# Reading an antibody interface with a DinB family protein, swap by swap

The target is a DinB family protein from Bacillales: MSVILALTVSFCLTVTHAWLGSFVLSKTSSPLLTKEVIQTMQVGDIERYFQEADRYVEEVIESFTDTFDELIEKEPSWKANGQVIGKTPRQLLIHSITHEFHHKGQIVAMLRLLNHTPENTDILVLE

The starting antibody Fv has a heavy chain (HC) and a light chain (LC), each numbered sequentially: VH: EVQLVQSGAEVKKPGSSVKVSCKASGGTFRDYAISWVRQAPGQGLEWMGAILPIRGTPNYAQKFQGRVTITADESTSTAYMELSSLRSEDTAVYYCARNYKPFPVLGYWGQGTLVTVSS VL: NFMLTQPHSVSESPGKTVTISCTRSSGNILFEGVQWYQQRPGSAPTTVIYENNKRFSGVPDRFSGSIDSSSNSASLTISGLKTEDEADYYCQSYDFTSDALIFGGGTKLTVL

Computed backbone of the complex, before any changes:
């Protein structure tokens, strides 16, 4: 497996997993991939990581419609410094989606170089 | 620090419902998920479902879908679990647990509530 | 839709080291963090290890967690075993497919 592809995927999707999956939804305990995980990832693992990010976006949109502007105050799971921060679901959704789309083209190109055509199982995969 | 105090033991007849409360103190209530976990006598831990109070919509284990209702009341910092259509095999200790900062870590546990279902 | 399989029981003498395994039936164990809980008889569970190898507050250094990716398993290791360590131990992870927390069946640790 290409470590470069796994690193790029981790960089691209880490914001969504951390802020939406962990901070907003409390759905993941380990939003950041470790080097050990990155080194062992297969293409199927990369696709799953992408699908997880898409589901987190969908869940925030569906679940927080009436509370998009309400402040969430808690310590991020991936930081050990004890600092409580405040963010709204709207802020984090916009940040995560913008970051994901910015890098999505790079991921698709790398998957093609590994002789794998991305399957369009999600209507939001428009690129 | 964070403490979870549950309502007292209950004895119920088959076919009835039970509602167990879990009052949280010592932290921000709305931003952390509360899970419900049960343990039948001599058995292991079984996750029933959870609610994130700010989200308002609970999620349930498939086994309990249709029988369990999990709610949260922010004004009293209290979560509730109601289990309906009780059977003898629902006899168990019911725990609430609040997330530690990383999900899905159940960092803080209530003392447990024994629910006995007998005729 | 994965299972976490633990041995039913383990035993060891005071002062020795014991290891409790937790094997995930499908999916990469490294993707989901593994938690470990201790439950003494008649008591609520308490958190020992989270995110594979991080000790919860107040847990002694003699408790440690690890992952063996080749066997798709996690381990809880207790060194310098004490009689107060006699308890049931549960591993737990998150199942993305079912959106649920999955517990292992539990391991009864006896300190002889």
């Amino acid at each position: 497996m290409s470590v470069i592809l796994a690193l790029t995927v981790s960089f691209c999707l880490t914001v969504t997993h951390a802020w939406l999956g962990s901070f907003v939804l409390s759905k993941t305990s380990s939003p950041l991939l470790t080097k050990e995980v990155i080194q062992t990832m297969q293409v199927g693992d990369i696709e799953r990581y992408f699908q997880e990010a898409d589901r987190y976006v969908e869940e925030v949109i569906e679940s927080f419609t009436d509370t998009f502007d309400e402040l969430i105050e808690k310590e991020p799971s991936w930081k050990a410094n004890g600092q409580v921060i405040g963010k709204t679901p709207r802020q984090l959704l916009i940040h995560s989606i913008t970051h994901e789309f910015h890098h999505k083209g790079q991921i698709v190109a790398m998957l093609r170089l590994l002789n794998h055509t991305p399957e369009n199982t999600d209507i939001l995969v428009l690129e | 620090e964070v403490q979870l105090v549950q309502s007292g033991a209950e004895v119920k007849k088959p076919g009835s419902s039970v509602k167990v409360s879990c009052k949280a103190s010592g932290g921000t209530f709305r931003d952390y998920a509360i899970s419900w976990v049960r343990q039948a006598p001599g058995q292991g831990l079984e996750w029933m479902g959870a609610i994130l109070p700010i989200r308002g919509t609970p999620n349930y284990a498939q086994k309990f879908q249709g029988r369990v209702t999990i709610t949260a009341d922010e004004s009293t910092s209290t979560a509730y679990m109601e289990l309906s259509s009780l059977r003898s095999e629902d006899t168990a200790v019911y725990y609430c647990a609040r997330n530690y900062k990383p999900f899905p870590v159940l960092g803080y546990w209530g003392q447990g509530t024994l629910v006995t279902v007998s005729s | 839709n994965f299972m976490l399989t633990q041995p039913h029981s383990v035993s060891e003498s005071p002062g020795k080291t014991v290891t409790i395994s937790c094997t995930r039936s499908s999916g990469n164990i490294l993707f989901e963090g593994v938690q470990w809980y201790q439950q003494r008889p008649g008591s609520a569970p308490t958190t020992v290890i989270y995110e594979n190898n991080k000790r919860f507050s107040g847990v002694p250094d003699r408790f440690s967690g690890s992952i063996d990716s080749s066997s798709n398993s996690a381990s809880l290791t207790i060194s310098g075993l004490k009689t107060e360590d006699e308890a049931d131990y549960y591993c737990q992870s998150y199942d993305f497919t079912s959106d649920a927390l999955i517990f292992g069946g539990g391991t009864k640790l006896t300190v002889l």

Every structure and effect reported here comes from a computed prediction of the interface, not from measurement.

## 1. HC N99→H

Does HC N99→H improve complementarity at the interface with the target?

Prediction: No, binding worsens. In the starting design, HC N99 in CDR-H3 only grazes the target's S26. The larger histidine ring may fit poorly there, but the variant cannot be placed reliably on the target, so its contacts offer no explanation. The starting design stays.

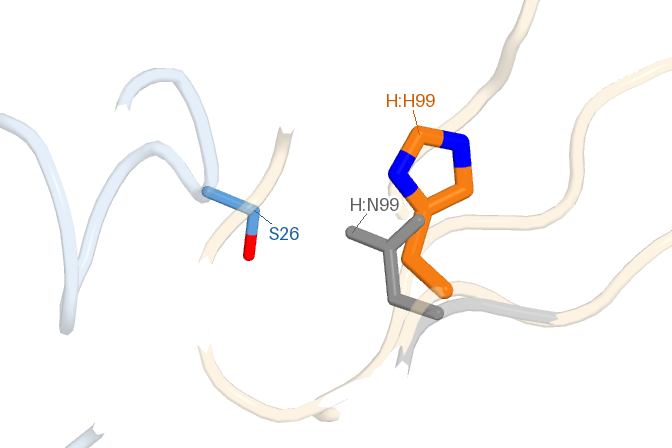
HC N99→H is laid onto the earlier design's pose near target S26, with the old side chain gray, the new one orange and the target blue. Throughout, dashed lines are the polar contacts of just the one model drawn; the text counts only contacts that most of the models share.

## 2. HC Y32→E

Does HC Y32→E undermine what the best design so far already does well?

Prediction: Yes, it weakens the expected binding. HC Y32 in CDR-H1 rests against the target's K74. Glutamate might seem a natural partner for lysine, yet no dependable bound arrangement emerges. The tyrosine's broad ring may matter more here than an opposite charge. The swap is dropped.

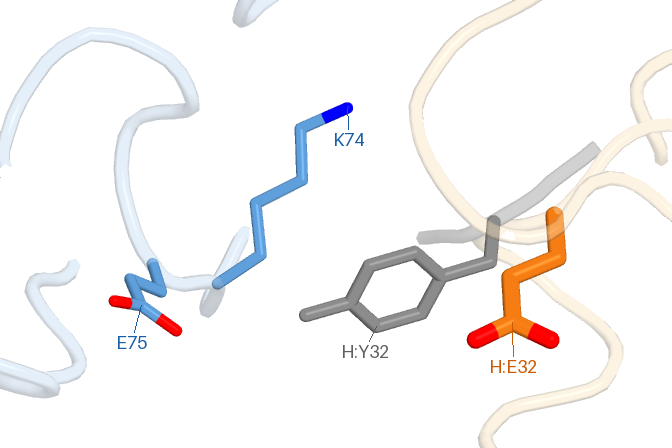
HC Y32→E is shown with target K74 and E75.

## 3. HC Y32→F and HC R55→L

Does pairing HC Y32→F with HC R55→L improve binding to the target?

Prediction: No, it makes binding far worse. Phenylalanine keeps the ring of HC Y32 but lacks its hydroxyl. In CDR-H2, HC R55 forms a salt bridge with the target's E59, hydrogen-bonds to its S63 and lies against its F64. A leucine side chain cannot supply those polar interactions. The variant's placement is uncertain, and either swap or both could be responsible. Neither is kept.

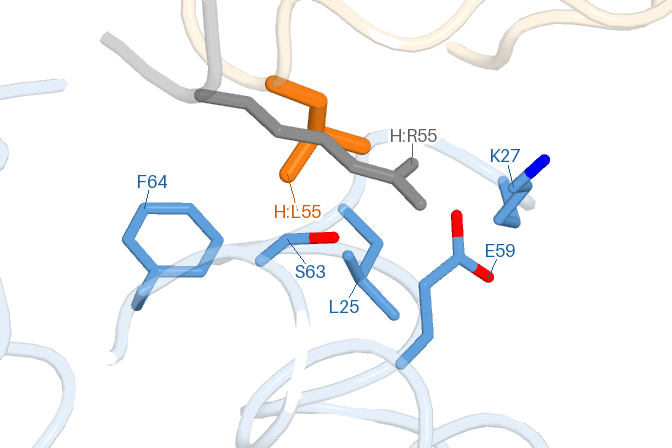
HC R55→L is shown with target L25, K27, E59, S63 and F64.

## 4. HC F103→S and LC L30→I

Do HC F103→S and LC L30→I improve complementarity with the target?

Prediction: Yes, binding improves. HC F103 in CDR-H3 lies against the target's S26 and K27 and shares a backbone hydrogen bond with its S29. The smaller serine simply rests on S29. Next door, HC P102 leaves target S29 for S22 and F23, gaining a backbone hydrogen bond to S22. In CDR-L1, LC I30 keeps the leucine's contact with target V37 but loses E36.

Less bulk at HC 103 may let the loop settle differently, although this comparison cannot divide the credit between the swaps. Both are carried forward.

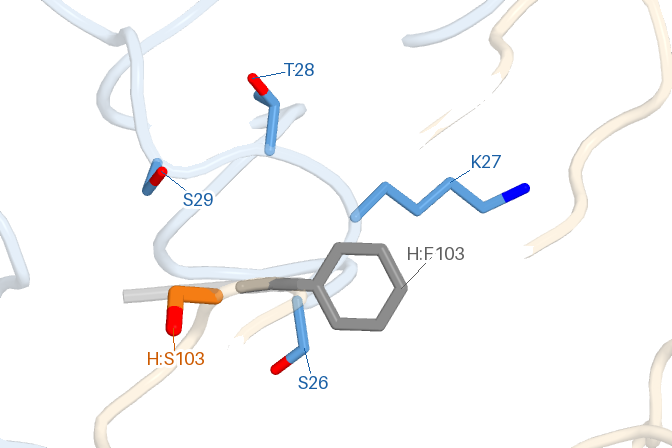
HC F103→S is shown with target S26, K27, T28 and S29.

## 5. HC Y32→I

Does HC Y32→I undermine the strengths of the best design so far?

Prediction: Yes, it undermines them severely. HC Y32 now both lies against the target's K74 and hydrogen-bonds to the backbone of its E75. Isoleucine makes no consistent contact with the target. Shorter, branched and lacking a hydroxyl, it probably cannot reach the surface that tyrosine covers. Tyrosine stays.

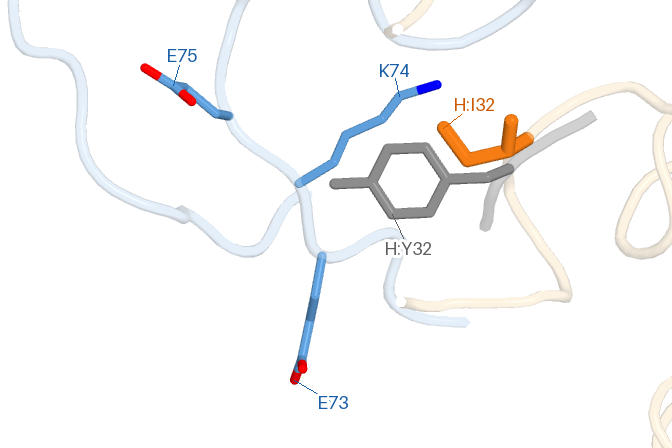
HC Y32→I is shown with target E73, K74 and E75.

## 6. HC R55→N

Does HC R55→N improve binding to the target?

Prediction: No, it is roughly neutral. Asparagine still touches the target's S63 and F64, but gives up the salt bridge with E59, the hydrogen bond to S63 and the contact with L25. It also removes a positive charge from beside the target's K27, which may offset those losses. The salt bridge therefore looks dispensable, making it a doubtful explanation for design 3 on its own. Arginine is retained.

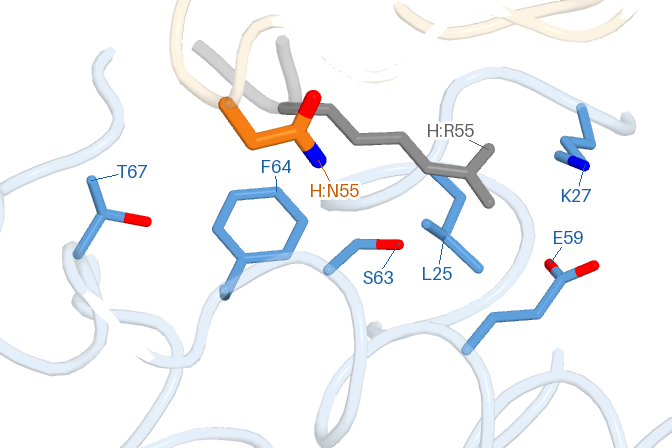
HC R55→N is shown with target L25, K27, E59, S63, F64 and T67.

## 7. HC S103→V

Does HC S103→V give a better fit at the interface?

Prediction: No, binding is about the same. Valine keeps the serine's contact with target S29 and also reaches S77, while LC E32 and LC G33 gain hydrogen bonds with target S29. These additions bring no clear benefit. The position seems to accept a compact side chain, whether polar or not. Serine remains.

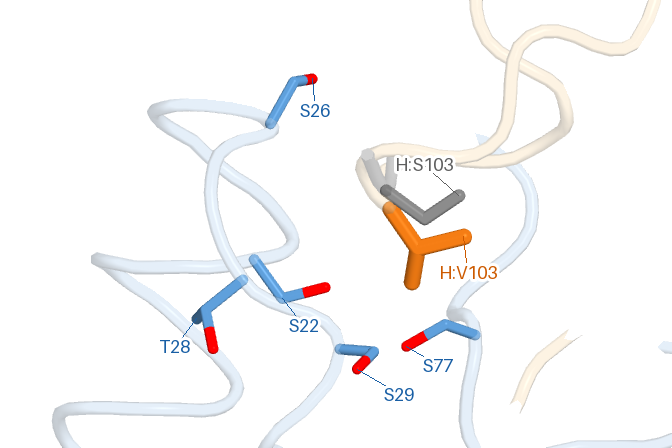
HC S103→V is shown with target S22, S26, T28, S29 and S77.

## 8. LC N28→Y and LC G33→W

Do LC N28→Y and LC G33→W undermine what the best design so far does well?

Prediction: Yes, and by a large margin. Both CDR-L1 positions start out only brushing the target, LC N28 at T40 and LC G33 at S30. The new tyrosine stays peripheral, near target T40 and D45, while the tryptophan presses against target S29 and P31.

Meanwhile, HC Y32 loses its hydrogen bond to target E75, HC K101 its contact with target S77, and HC P102 its hydrogen bond to target S22. Added light-chain bulk plausibly disturbs the heavy chain's seating, though neither swap is tested alone. Both are discarded.

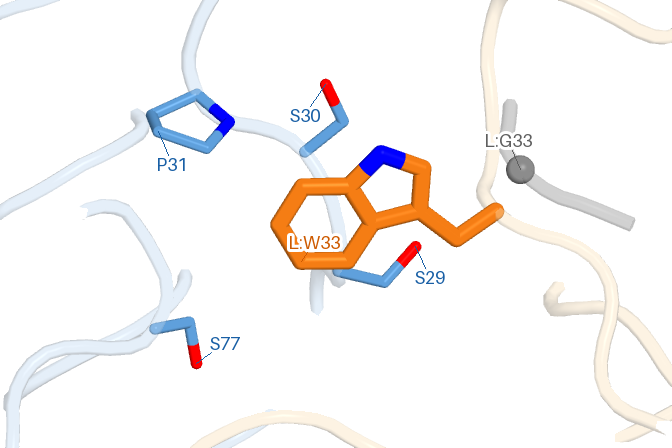
LC G33→W is shown with target S29, S30, P31 and S77.

## 9. HC I54→S and HC P104→E

Does combining HC I54→S with HC P104→E improve binding?

Prediction: No, it makes binding much worse. HC I54 in CDR-H2 makes a hydrophobic contact with the target's F64, and HC P104 in CDR-H3 lies along the target's K27, T28 and S29. Serine offers less nonpolar surface, and glutamate replaces a rigid ring with a flexible, charged chain. Either could be costly, but there is no trustworthy model of this complex to inspect. Neither swap goes forward.

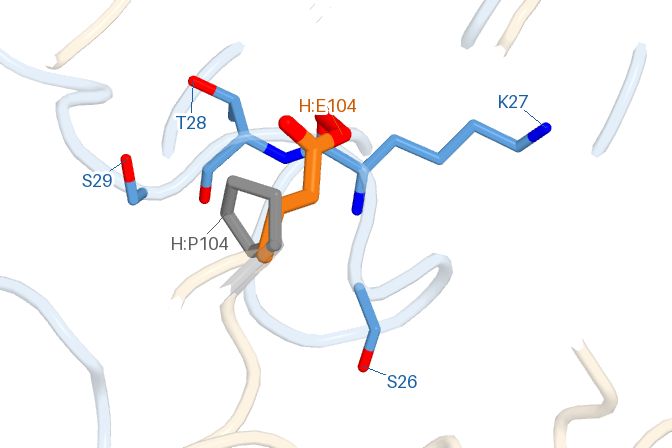
HC P104→E is shown with target S26, K27, T28 and S29.

## 10. HC P102→S

Does HC P102→S improve complementarity at the interface?

Prediction: Yes, binding improves. HC P102 sits between the target's S22, F23 and S26 and its K74–S77 stretch. Serine touches less of this surface, but keeps the backbone hydrogen bond to target S22 and adds one through its hydroxyl. It also bonds to the backbones of target E75 and S77. Nearby, HC D31 gains contact with target E73, and HC K101 gains target P76 while losing its salt bridge with E75.

Replacing proline frees a backbone NH and relaxes the loop's geometry, so the gain could come from the backbone as well as the new side chain. The swap is carried forward.

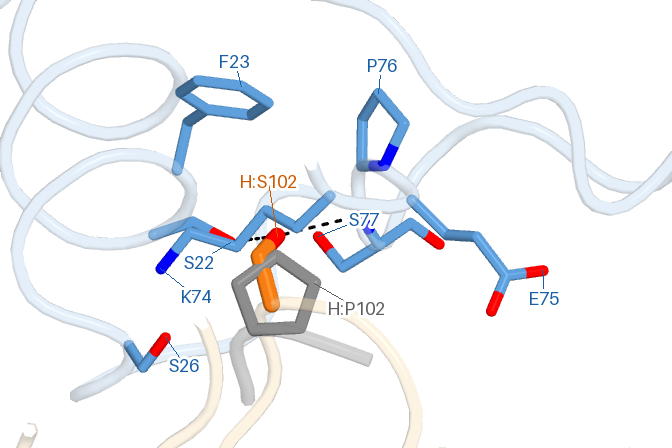
HC P102→S is shown with target S22, F23, S26 and K74 through S77.

## 11. HC S102→G

Does HC S102→G undermine the best design so far?

Prediction: No, it keeps pace. Glycine retains the backbone hydrogen bond to target S22 but loses the serine's other interactions, including its bonds to target E75 and S77. This suggests that design 10 owes more to relief from proline's ring than to the added hydrogen bonds. Serine stays in place.

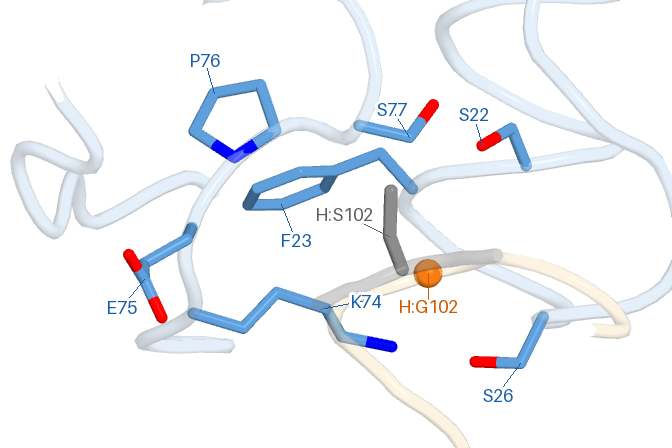
HC S102→G is shown with target S22, F23, S26 and K74 through S77.

## 12. HC P104→Q

Does HC P104→Q improve binding to the target?

Prediction: No, it makes binding far worse. Where proline spans the target's K27, T28 and S29, glutamine engages only K27, touching it and hydrogen-bonding to its backbone. The antibody shifts on the target. HC D31 loses its packing against target I72 and E73 and its backbone bond to K74, and fresh contacts by HC I54, K101 and S102 do not compensate. Proline here probably holds CDR-H3 in a shape that aligns the rest of the interface, and it is kept.

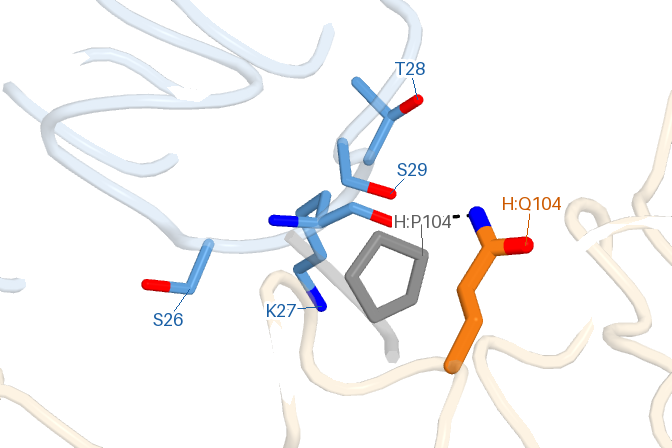
HC P104→Q is shown with target S26, K27, T28 and S29.

## 13. HC S102→G and HC S103→F

Do HC S102→G and HC S103→F together improve the fit to the target?

Prediction: No, binding worsens. Glycine replaces the serine's wider network with backbone hydrogen bonds to target S22 and S77. Phenylalanine leans on target S77, which HC S103 only skims. LC E32 gains a salt bridge with target R48, but HC R55 loses target L25 and HC K101 loses target P76.

Because the glycine alone is neutral in design 11, the bulky phenylalanine is the likely cause, at least alongside glycine. That agrees with design 4. The pair is set aside.

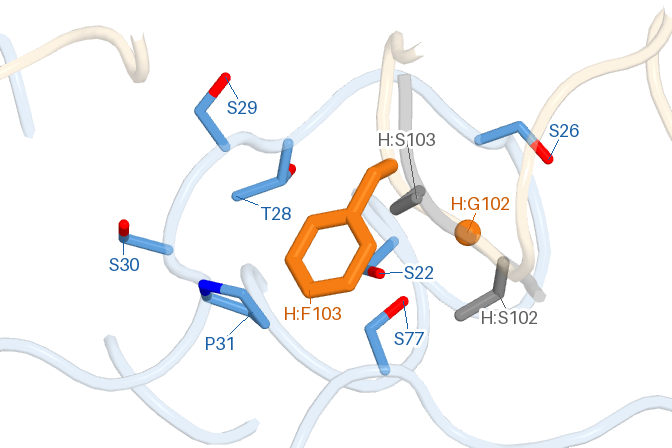
HC S102→G and HC S103→F are shown with target S22, S26, T28 through P31, and S77.

## 14. HC K101→V

Does HC K101→V undermine what the best design so far already does well?

Prediction: No, it holds level. Like lysine, valine at this CDR-H3 position rests against the target's E75, P76 and S77. The hydrogen bond to the backbone of target K79 disappears, while HC Y100 gains contact with target A80. Covering this loop appears to matter more than carrying a positive charge. Lysine is retained.

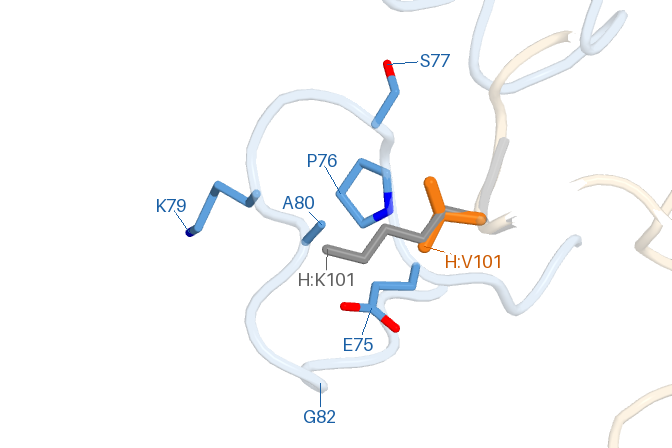
HC K101→V is shown with target E75, P76, S77, K79, A80 and G82.

## What this target wants from a binder

Design 10 is the best overall, with far better predicted binding than the start and a confidently modelled interface. It carries HC P102→S, HC F103→S and LC L30→I: VH: EVQLVQSGAEVKKPGSSVKVSCKASGGTFRDYAISWVRQAPGQGLEWMGAILPIRGTPNYAQKFQGRVTITADESTSTAYMELSSLRSEDTAVYYCARNYKSSPVLGYWGQGTLVTVSS VL: NFMLTQPHSVSESPGKTVTISCTRSSGNIIFEGVQWYQQRPGSAPTTVIYENNKRFSGVPDRFSGSIDSSSNSASLTISGLKTEDEADYYCQSYDFTSDALIFGGGTKLTVL

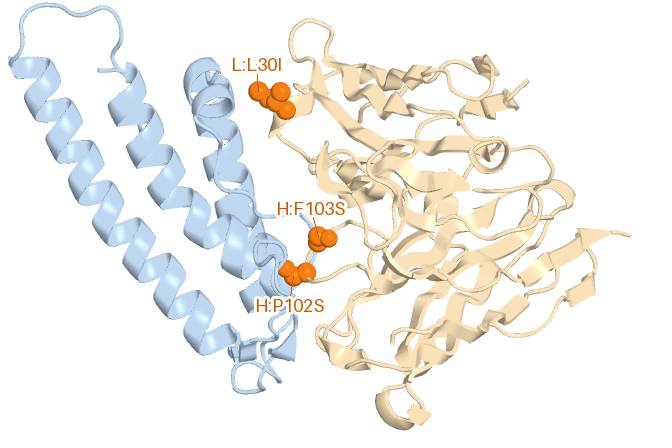
The final complex is shown with the target pale blue, the binder pale orange and the side chains that differ from the start as orange spheres.

The predictions favor a CDR-H3 that fits between the target's S22–S29 and K74–S77 stretches, with serine or glycine at HC 102, compact serine or valine at HC 103, and proline at HC 104. They prefer asparagine to histidine at HC 99, and tyrosine at HC 32 against target K74 and E75. Positive charge looks optional at HC 55, where asparagine also covers target S63 and F64, and at HC 101, where valine serves.

Around this core, HC R30 pairs with target E70, HC D31 follows the target's I72–K74 strand, and HC I54 meets target F64. LC I30 and F31 cover target V37, LC F96 lies on the target's E52, R55 and Y56, and LC D99 pairs with target K27. None of these binder positions is tested alone, so their individual importance remains open.

The predictions disfavor glutamate or isoleucine at HC 32, proline at HC 102, glutamine at HC 104, large aromatics placed together at LC 28 and 33, and probably phenylalanine at HC 103.